# Exploring a nanobody's interface with an archaeal ribonuclease P protein

Target, archaeal ribonuclease P protein component 4: MSKRAGRRTQGHEKLARERIERLFTLAEESSKNNNPEESKRLVELARLIGKRYNQRLSKSQRIKICRKCNSFLNSGNSRNRLSPKGWKVVTCLDCGSIIRHRIQKREE

Starting nanobody binder, numbered sequentially along the chain: EVKLVESGGGLVQPGGSLRLSCAASGSVSRFVNAGWYRQTPGKQRDLVADIDSGGSTEYGDSVKGRFTISRDNTKNTVYLQMNSLKPEDTAVYYCYGLTSSNVLYWGQGTQVTVSS

This is the structural model for those sequences.
Amino acid sequence: MSKRAGRRTQGHEKLARERIERLFTLAEESSKNNNPEESKRLVELARLIGKRYNQRLSKSQRIKICRKCNSFLNSGNSRNRLSPKGWKVVTCLDCGSIIRHRIQKREE
Amino acid sequence: EVKLVESGGGLVQPGGSLRLSCAASGSVSRFVNAGWYRQTPGKQRDLVADIDSGGSTEYGDSVKGRFTISRDNTKNTVYLQMNSLKPEDTAVYYCYGLTSSNVLYWGQGTQVTVSS
Repeated sequence: MSKRAGRRTQGHEKLARERIERLFTLAEESSKNNNPEESKRLVELARLIGKRYNQRLSKSQRIKICRKCNSFLNSGNSRNRLSPKGWKVVTCLDCGSIIRHRIQKREE
Repeated sequence: EVKLVESGGGLVQPGGSLRLSCAASGSVSRFVNAGWYRQTPGKQRDLVADIDSGGSTEYGDSVKGRFTISRDNTKNTVYLQMNSLKPEDTAVYYCYGLTSSNVLYWGQGTQVTVSS
């Protein structure tokens, strides 16, 4: 395997991560501007780029979206609940999907 | 460093009222969830009230209609108005805040005692 192939792979991965980040920024802006269909399309595209270049969404990106319907979640289209067992339960109001996230507990 | 500072607890007669406050100190993003749990010795923590960033609220069944949670986003402070207090409301009340990064902070706890 050549070093040039490895450098090109790292360059494509970095570019893919940068594109995903830009798409999340645009999707958030579209959501704020009351353009939910465009916002969903931008989320969908970011996820397709991640699949193509094997770049998983970060935890911070994953908590911002509904993975079922590609909505960019905000205060108007999500309901958030906290379980005493350490789960954040998010209901996407656009499709009814329920998403559970682990919460980081601090030891004190 | 983020700390939650609770205030407003104490001793009150049945039928009385108390207002709890929970303020975030330090540099912190706006909480996506905040509220209170309460605990009596030997029992599990029970949800008292939760408010999310959109203003959606949830209450424990035993406090619905008597307690009201609200928040002041400009001060990073949540309030719990407790009316028509009963002896069974006696507990340690723990406020909490969940950040946008899913980091959970707890307050130190404040005692509420409802007794004549």

All structures and effects described here come from a prediction model and may not reflect real binding.

## Mutant 1

The binder's CDR3 received Asn102 to Trp and Tyr105 to Phe. Asn102 had hydrogen-bonded to target Lys88 and paired backbones with target Gln104, while Tyr105 lay against target Arg106.

The predicted result was a setback, and the starting design was kept. The mutant could not be placed reliably, so its contacts were unknown. Losing the amide that bonded to Lys88 may have contributed.

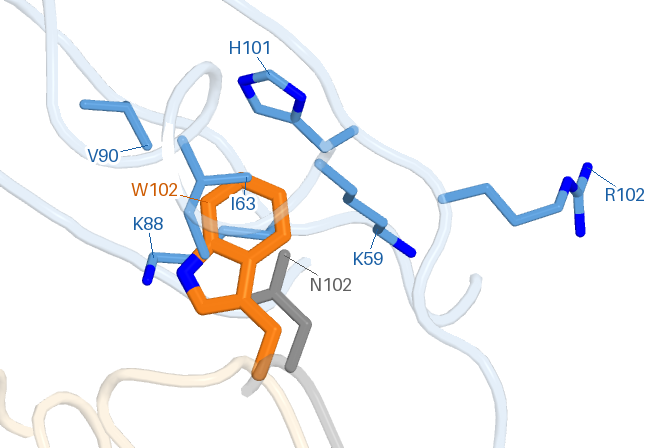
Asn102 to Trp near target Lys88 and His101, with the old side chain gray, the new one orange and target residues blue. Throughout, dashed lines are the polar contacts of just the one model drawn; the description keeps to bonds found in a majority of the models.

## Mutant 2

Next came Asn33 to Asp and Leu98 to Trp. Asn33, in CDR1, had hydrogen-bonded to the backbone of target Asn80. Leu98 had rested against target Lys88 and Ile103.

Carrying these, the binder was predicted to bind less well than the start, and its position was uncertain. Aspartate lacks asparagine's hydrogen-bond donor, and tryptophan may have crowded its neighbours.

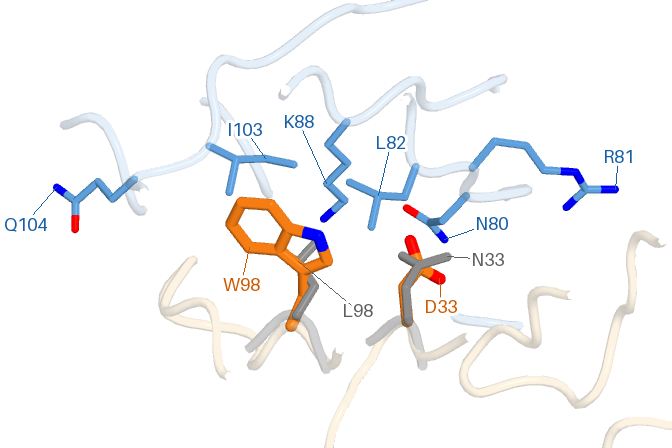
Asn33 to Asp and Leu98 to Trp, laid onto the earlier pose, near target Asn80, Lys88 and Ile103.

## Mutant 3

Thr57 to Asn changed a binder residue that only grazed target Arg81. Asn102 to Met revisited the partner of target Lys88 and Gln104.

Predicted affinity declined, and no dependable binding mode emerged. Methionine, like tryptophan, could not reproduce the amide's bond to Lys88, a possible shared cause.

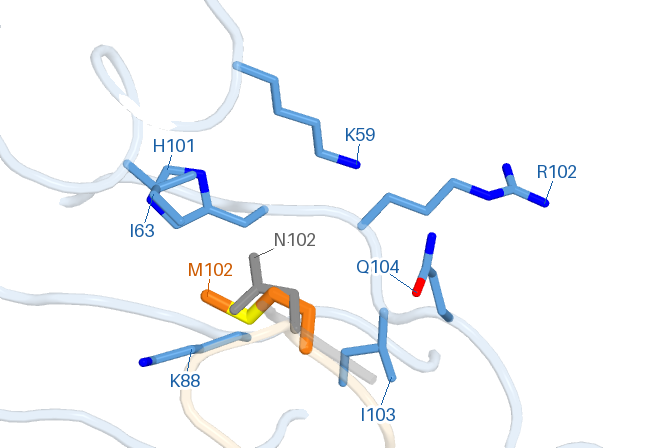
Asn102 to Met near target Lys88, Ile103 and Gln104.

## Mutant 4

Asp52 to Gly and Ser53 to Gly removed two CDR2 side chains. Asp52 had hydrogen-bonded to the backbone of target Asn80, while Ser53 brushed target Ser75.

The model indicated a weaker interface, with no settled arrangement. Adjacent glycines may have made the loop too flexible, besides giving up the aspartate's contact.

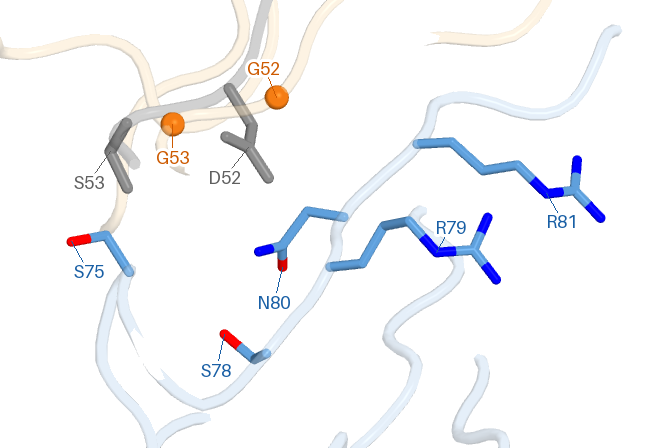
Asp52 to Gly and Ser53 to Gly near target Ser75 and Asn80.

## Mutant 5

The binder was altered by Ser56 to Lys and Val103 to Met. Ser56 had hydrogen-bonded to target Arg79 and Arg81, and Val103 had leaned on target Gln104 and Arg106.

Its predicted grip loosened, and its placement was doubtful. The lysine's positive charge may have been repelled by the two nearby target arginines.

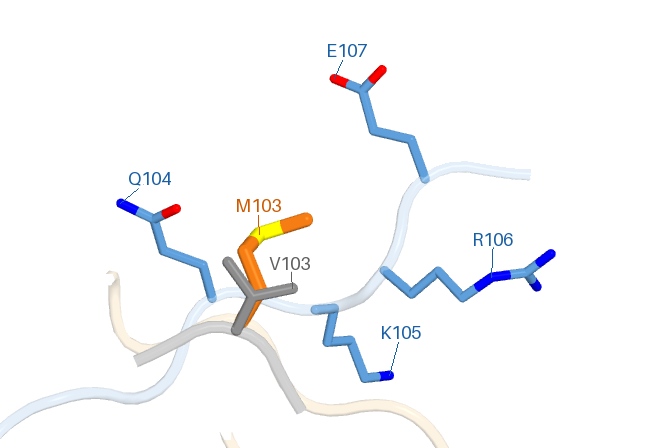
Val103 to Met near target Gln104 and Arg106.

## Mutant 6

This mutant combined Gly54 to Leu, at the margin of target Ser75, with Glu58 to Met. Glu58 had formed a salt bridge with target Arg81.

The prediction was another setback, without a trustworthy complex. Methionine could not keep the salt bridge, but leucine might equally have strained a loop that relied on glycine's flexibility.

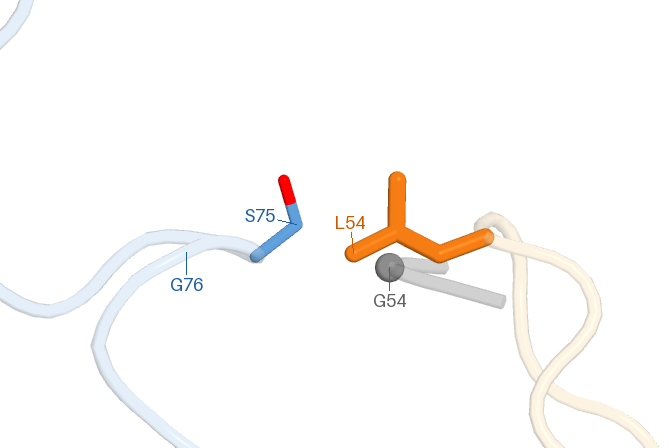
Gly54 to Leu near target Ser75 and Gly76.

## Mutant 7

Three replacements came together: Asn33 to Asp, Gly54 to Tyr and Val103 to Leu. The old residues had met target Asn80, Ser75 (faintly), and Gln104 and Arg106, respectively.

With these, modelled binding was impaired and the pose unresolved. Asp33 and a bulky residue 54 had each appeared in an earlier setback, so both were suspects. The starting design remained the best design so far.

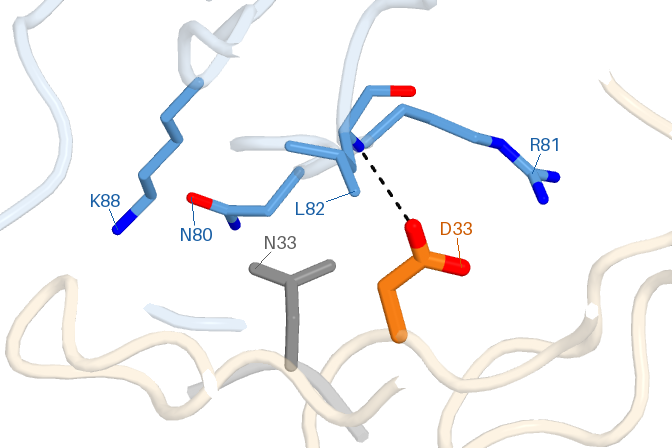
Asn33 to Asp near target Asn80, Arg81 and Leu82.

## Mutant 8

Ser56 to Trp replaced the hydrogen-bond partner of target Arg79 and Arg81. Leu104 to Arg changed a residue that touched target Ile103 and paired backbones with target Gln104.

Predicted affinity improved, and both replacements were carried forward. Trp56 lay against Arg79, plausibly because a broad aromatic ring suits arginine's flat, charged end. Arg104 kept both of leucine's contacts despite approaching the like-charged target Lys105. Elsewhere, binder Val32 reached target Asn80, and binder Glu58 lost its salt bridge, which thus appeared dispensable.

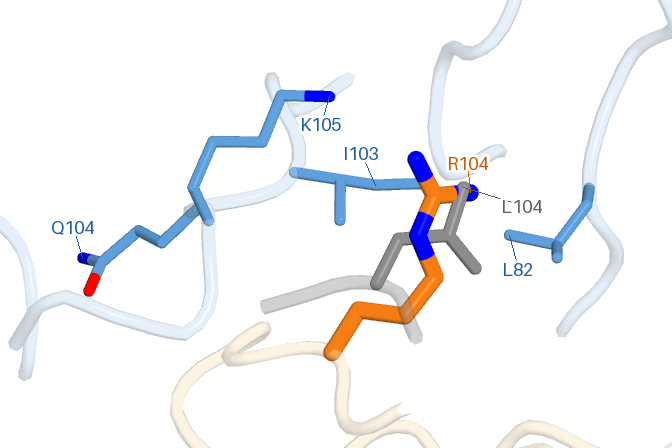
Leu104 to Arg near target Ile103, Gln104 and Lys105.

## Mutant 9

Trp56 to Ser withdrew the ring from target Arg79, and Arg104 to Met changed the residue beside target Ile103 and Gln104.

The model pointed to a weaker interface and gave no reliable placement, so mutant 8 stayed. Removing the like charge near target Lys105 did not make up for what was lost, whether that was the ring or the arginine.

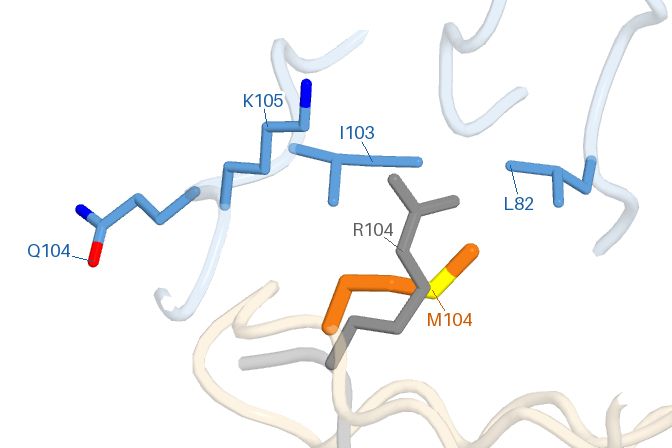
Arg104 to Met near target Ile103, Gln104 and Lys105.

## Mutant 10

CDR3 was altered by Ser101 to His and Asn102 to Arg. Ser101 had skimmed target Ile63 and Gln104, and Asn102 had bonded to target Lys88 and Gln104.

The expected grip loosened greatly, leaving the pose uncertain. Arginine may have both forfeited the bond to Lys88 and repelled that residue.

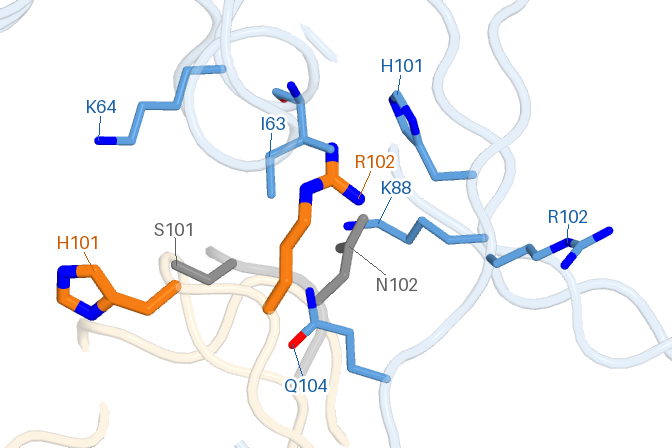
Ser101 to His and Asn102 to Arg, laid onto the earlier pose, near target Ile63, Lys88 and Gln104.

## Mutant 11

Val32 to Thr changed a binder residue resting on target Asn80, and Ser53 to Asp changed one just within reach of target Ser75.

The predicted result was an improvement, and this became the best design so far. Thr32 hydrogen-bonded to target Lys88, while Asp53 met Ser75 more fully. Threonine resembles valine in shape but adds a hydroxyl, which probably suited the lysine.

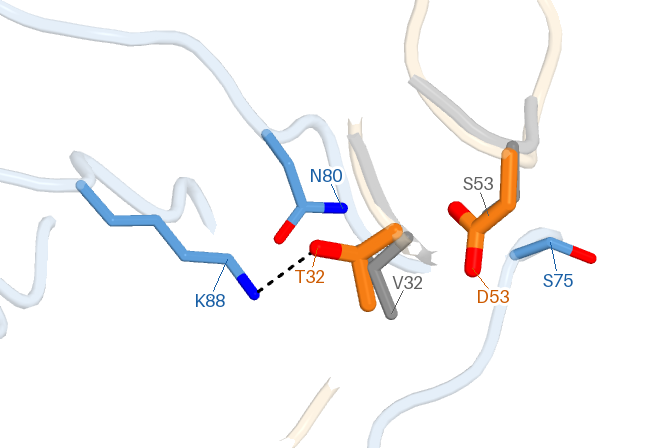
Val32 to Thr and Ser53 to Asp near target Ser75, Asn80 and Lys88.

## Mutant 12

The replacements were Val28 to Leu, Asp53 to Tyr and Val103 to Ile. Val28 had no lasting target contact, Asp53 touched target Ser75, and Val103 touched target Gln104 and Arg106.

Carrying them, the binder was predicted to bind better, and all three were kept. Tyr53 spread across target Asn74 and Ser75, and binder Asp52 gained another hydrogen bond to target Asn80. Binder Ile103 lay against Arg106, while Leu28 made no steady contact. The ring's wider coverage was a plausible, unproven explanation.

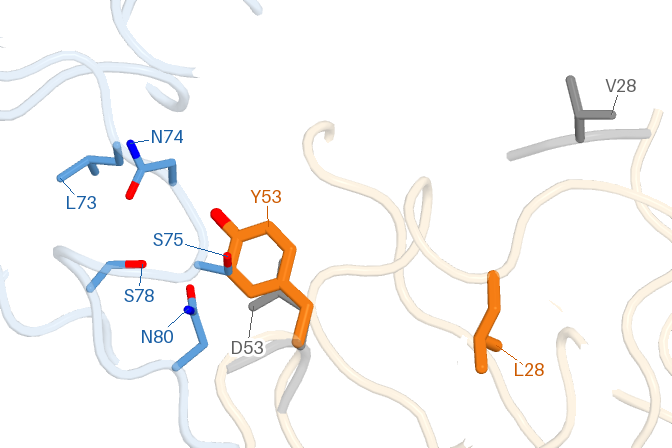
Asp53 to Tyr and Val28 to Leu, with target Asn74, Ser75 and Asn80.

## Mutant 13

Asp52 to Ser shortened a binder residue now hydrogen-bonded to both backbone and side chain of target Asn80. Thr99 to Ile changed one that grazed target Lys88.

Predicted affinity fell sharply, no credible complex formed, and mutant 12 stayed. Serine, like glycine earlier, probably could not supply the carboxylate's bonds.

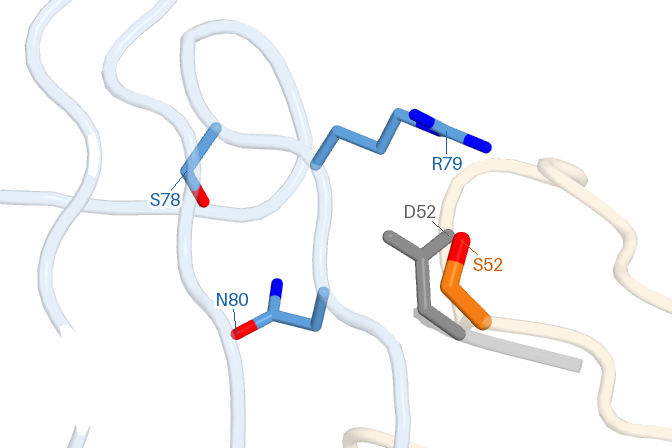
Asp52 to Ser near target Ser78, Arg79 and Asn80.

## Mutant 14

Glu58 to Asp and Ser100 to Arg changed two peripheral binder residues. Glu58 now only brushed target Arg81 and Leu82, as Ser100 did target Ile63 and Lys88.

The model indicated a stronger interface, making this the best design so far. Asp58 remained marginal, but Arg100 formed a salt bridge with Glu28 on a target helix. Reaching an acidic residue beside this largely basic surface was the likelier source of the gain.

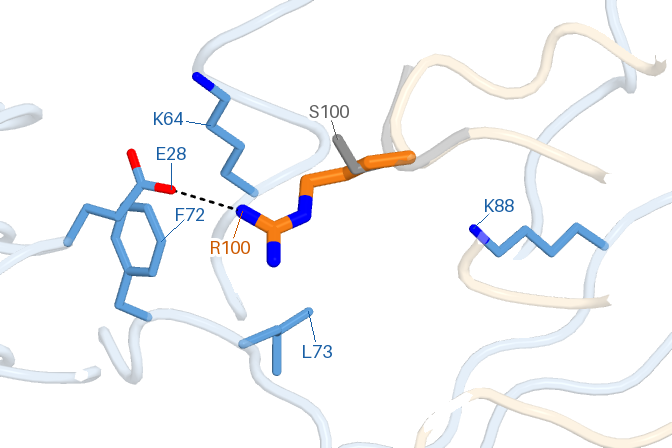
Ser100 to Arg near target Glu28, Lys64 and Lys88.

## Mutant 15

The binder was altered by Asp52 to Trp and Asn102 to Leu. These residues had hydrogen-bonded to target Asn80 and to target Lys88 and Gln104, respectively.

Its predicted grip was much looser, and its placement unreliable. Two compact polar side chains had become hydrophobic, probably costing bonds in two separate regions.

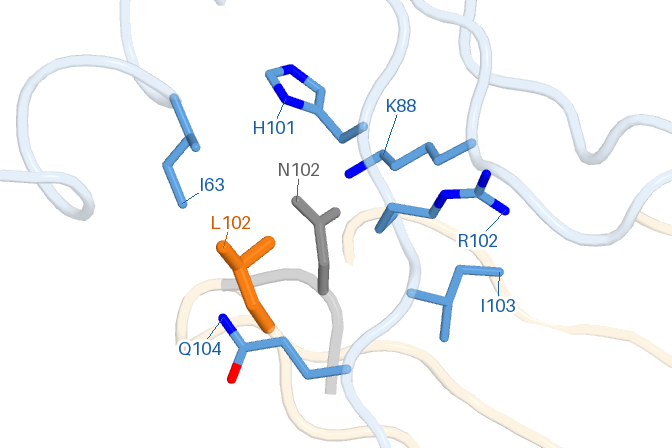
Asn102 to Leu, laid onto the earlier pose, near target Lys88, Ile103 and Gln104.

## Mutant 16

Tyr96 to Val shrank a binder residue lying against target Leu82, and Arg100 to Thr changed the salt-bridge partner of target Glu28.

The predicted result was a setback. Val96 scarcely reached Leu82, and Thr100 only grazed target Ile63. Binder Asn33 and Leu47 gained contact with Leu82 and binder Asp50 bonded to its backbone, but this apparently did not offset losing the ring and the salt bridge.

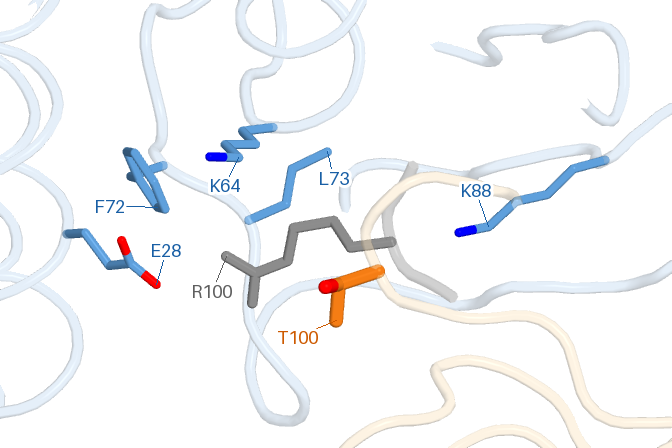
Arg100 to Thr near target Glu28, Lys64 and Lys88.

## Mutant 17

Asn33 to Leu changed the binder residue bonded to the backbone of target Asn80. Tyr53 to Asp removed the ring from target Asn74 and Ser75.

With these, predicted binding was poorer than for mutant 14. Leu33 touched target Asn80, Arg81 and Leu82 but lost the hydrogen bond. Asp53 reached only Ser75, and binder Asp52 lost its extra bond to Asn80. That bond had arrived with Tyr53, suggesting the ring helped position the loop.

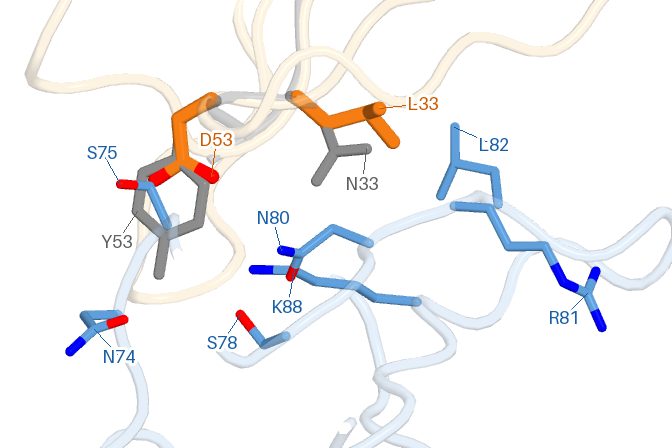
Asn33 to Leu and Tyr53 to Asp near target Asn74, Ser75 and Asn80.

## What the predictions favor

Mutant 14 was the best design overall, with a confidently modelled interface and far better predicted binding than the start. It carried Leu28, Thr32, Tyr53, Trp56, Asp58, Arg100, Ile103 and Arg104.

Final binder: EVKLVESGGGLVQPGGSLRLSCAASGSLSRFTNAGWYRQTPGKQRDLVADIDYGGWTDYGDSVKGRFTISRDNTKNTVYLQMNSLKPEDTAVYYCYGLTRSNIRYWGQGTQVTVSS

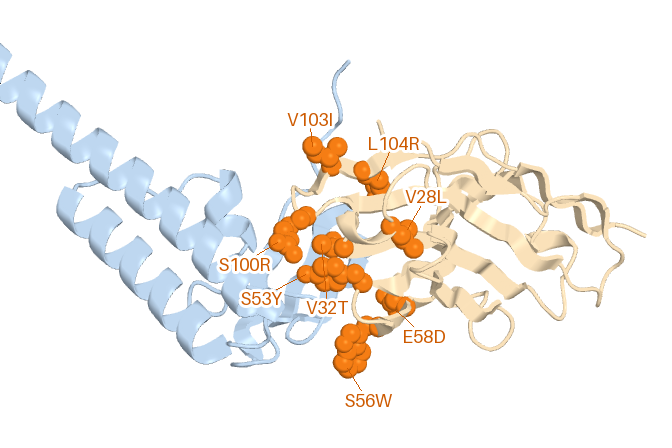
The final complex, with the target pale blue, the binder pale orange and side chains differing from the start as orange spheres.

No replacement was tested alone, so these preferences are inferences. The predictions favor compact polar binder residues at the centre: Asn33 and Asp52 for target Asn80, and Thr32 and Asn102 for target Lys88. They also favor keeping CDR3's backbone pairing with target Gln104.

Around these bonds, the favored binder has aromatic rings: Tyr53 on target Asn74 and Ser75, Trp56 on target Arg79, Tyr37 and Tyr96 on target Leu82, and Tyr105 on target Arg106. Binder Leu98 and Arg104 cover target Ile103, binder Ile103 meets target Gln104 and Arg106, and binder Arg100 supplies a long, positive side chain for target Glu28.

The predictions argue against replacing binder Asn33, Asp52 or Asn102, enlarging Gly54, or shrinking the rings at 53, 56 and 96. Positive charge looked useful opposite target Glu28 and tolerable at binder position 104, but risky at 56 and 102, where it would face the target's own arginines and lysine.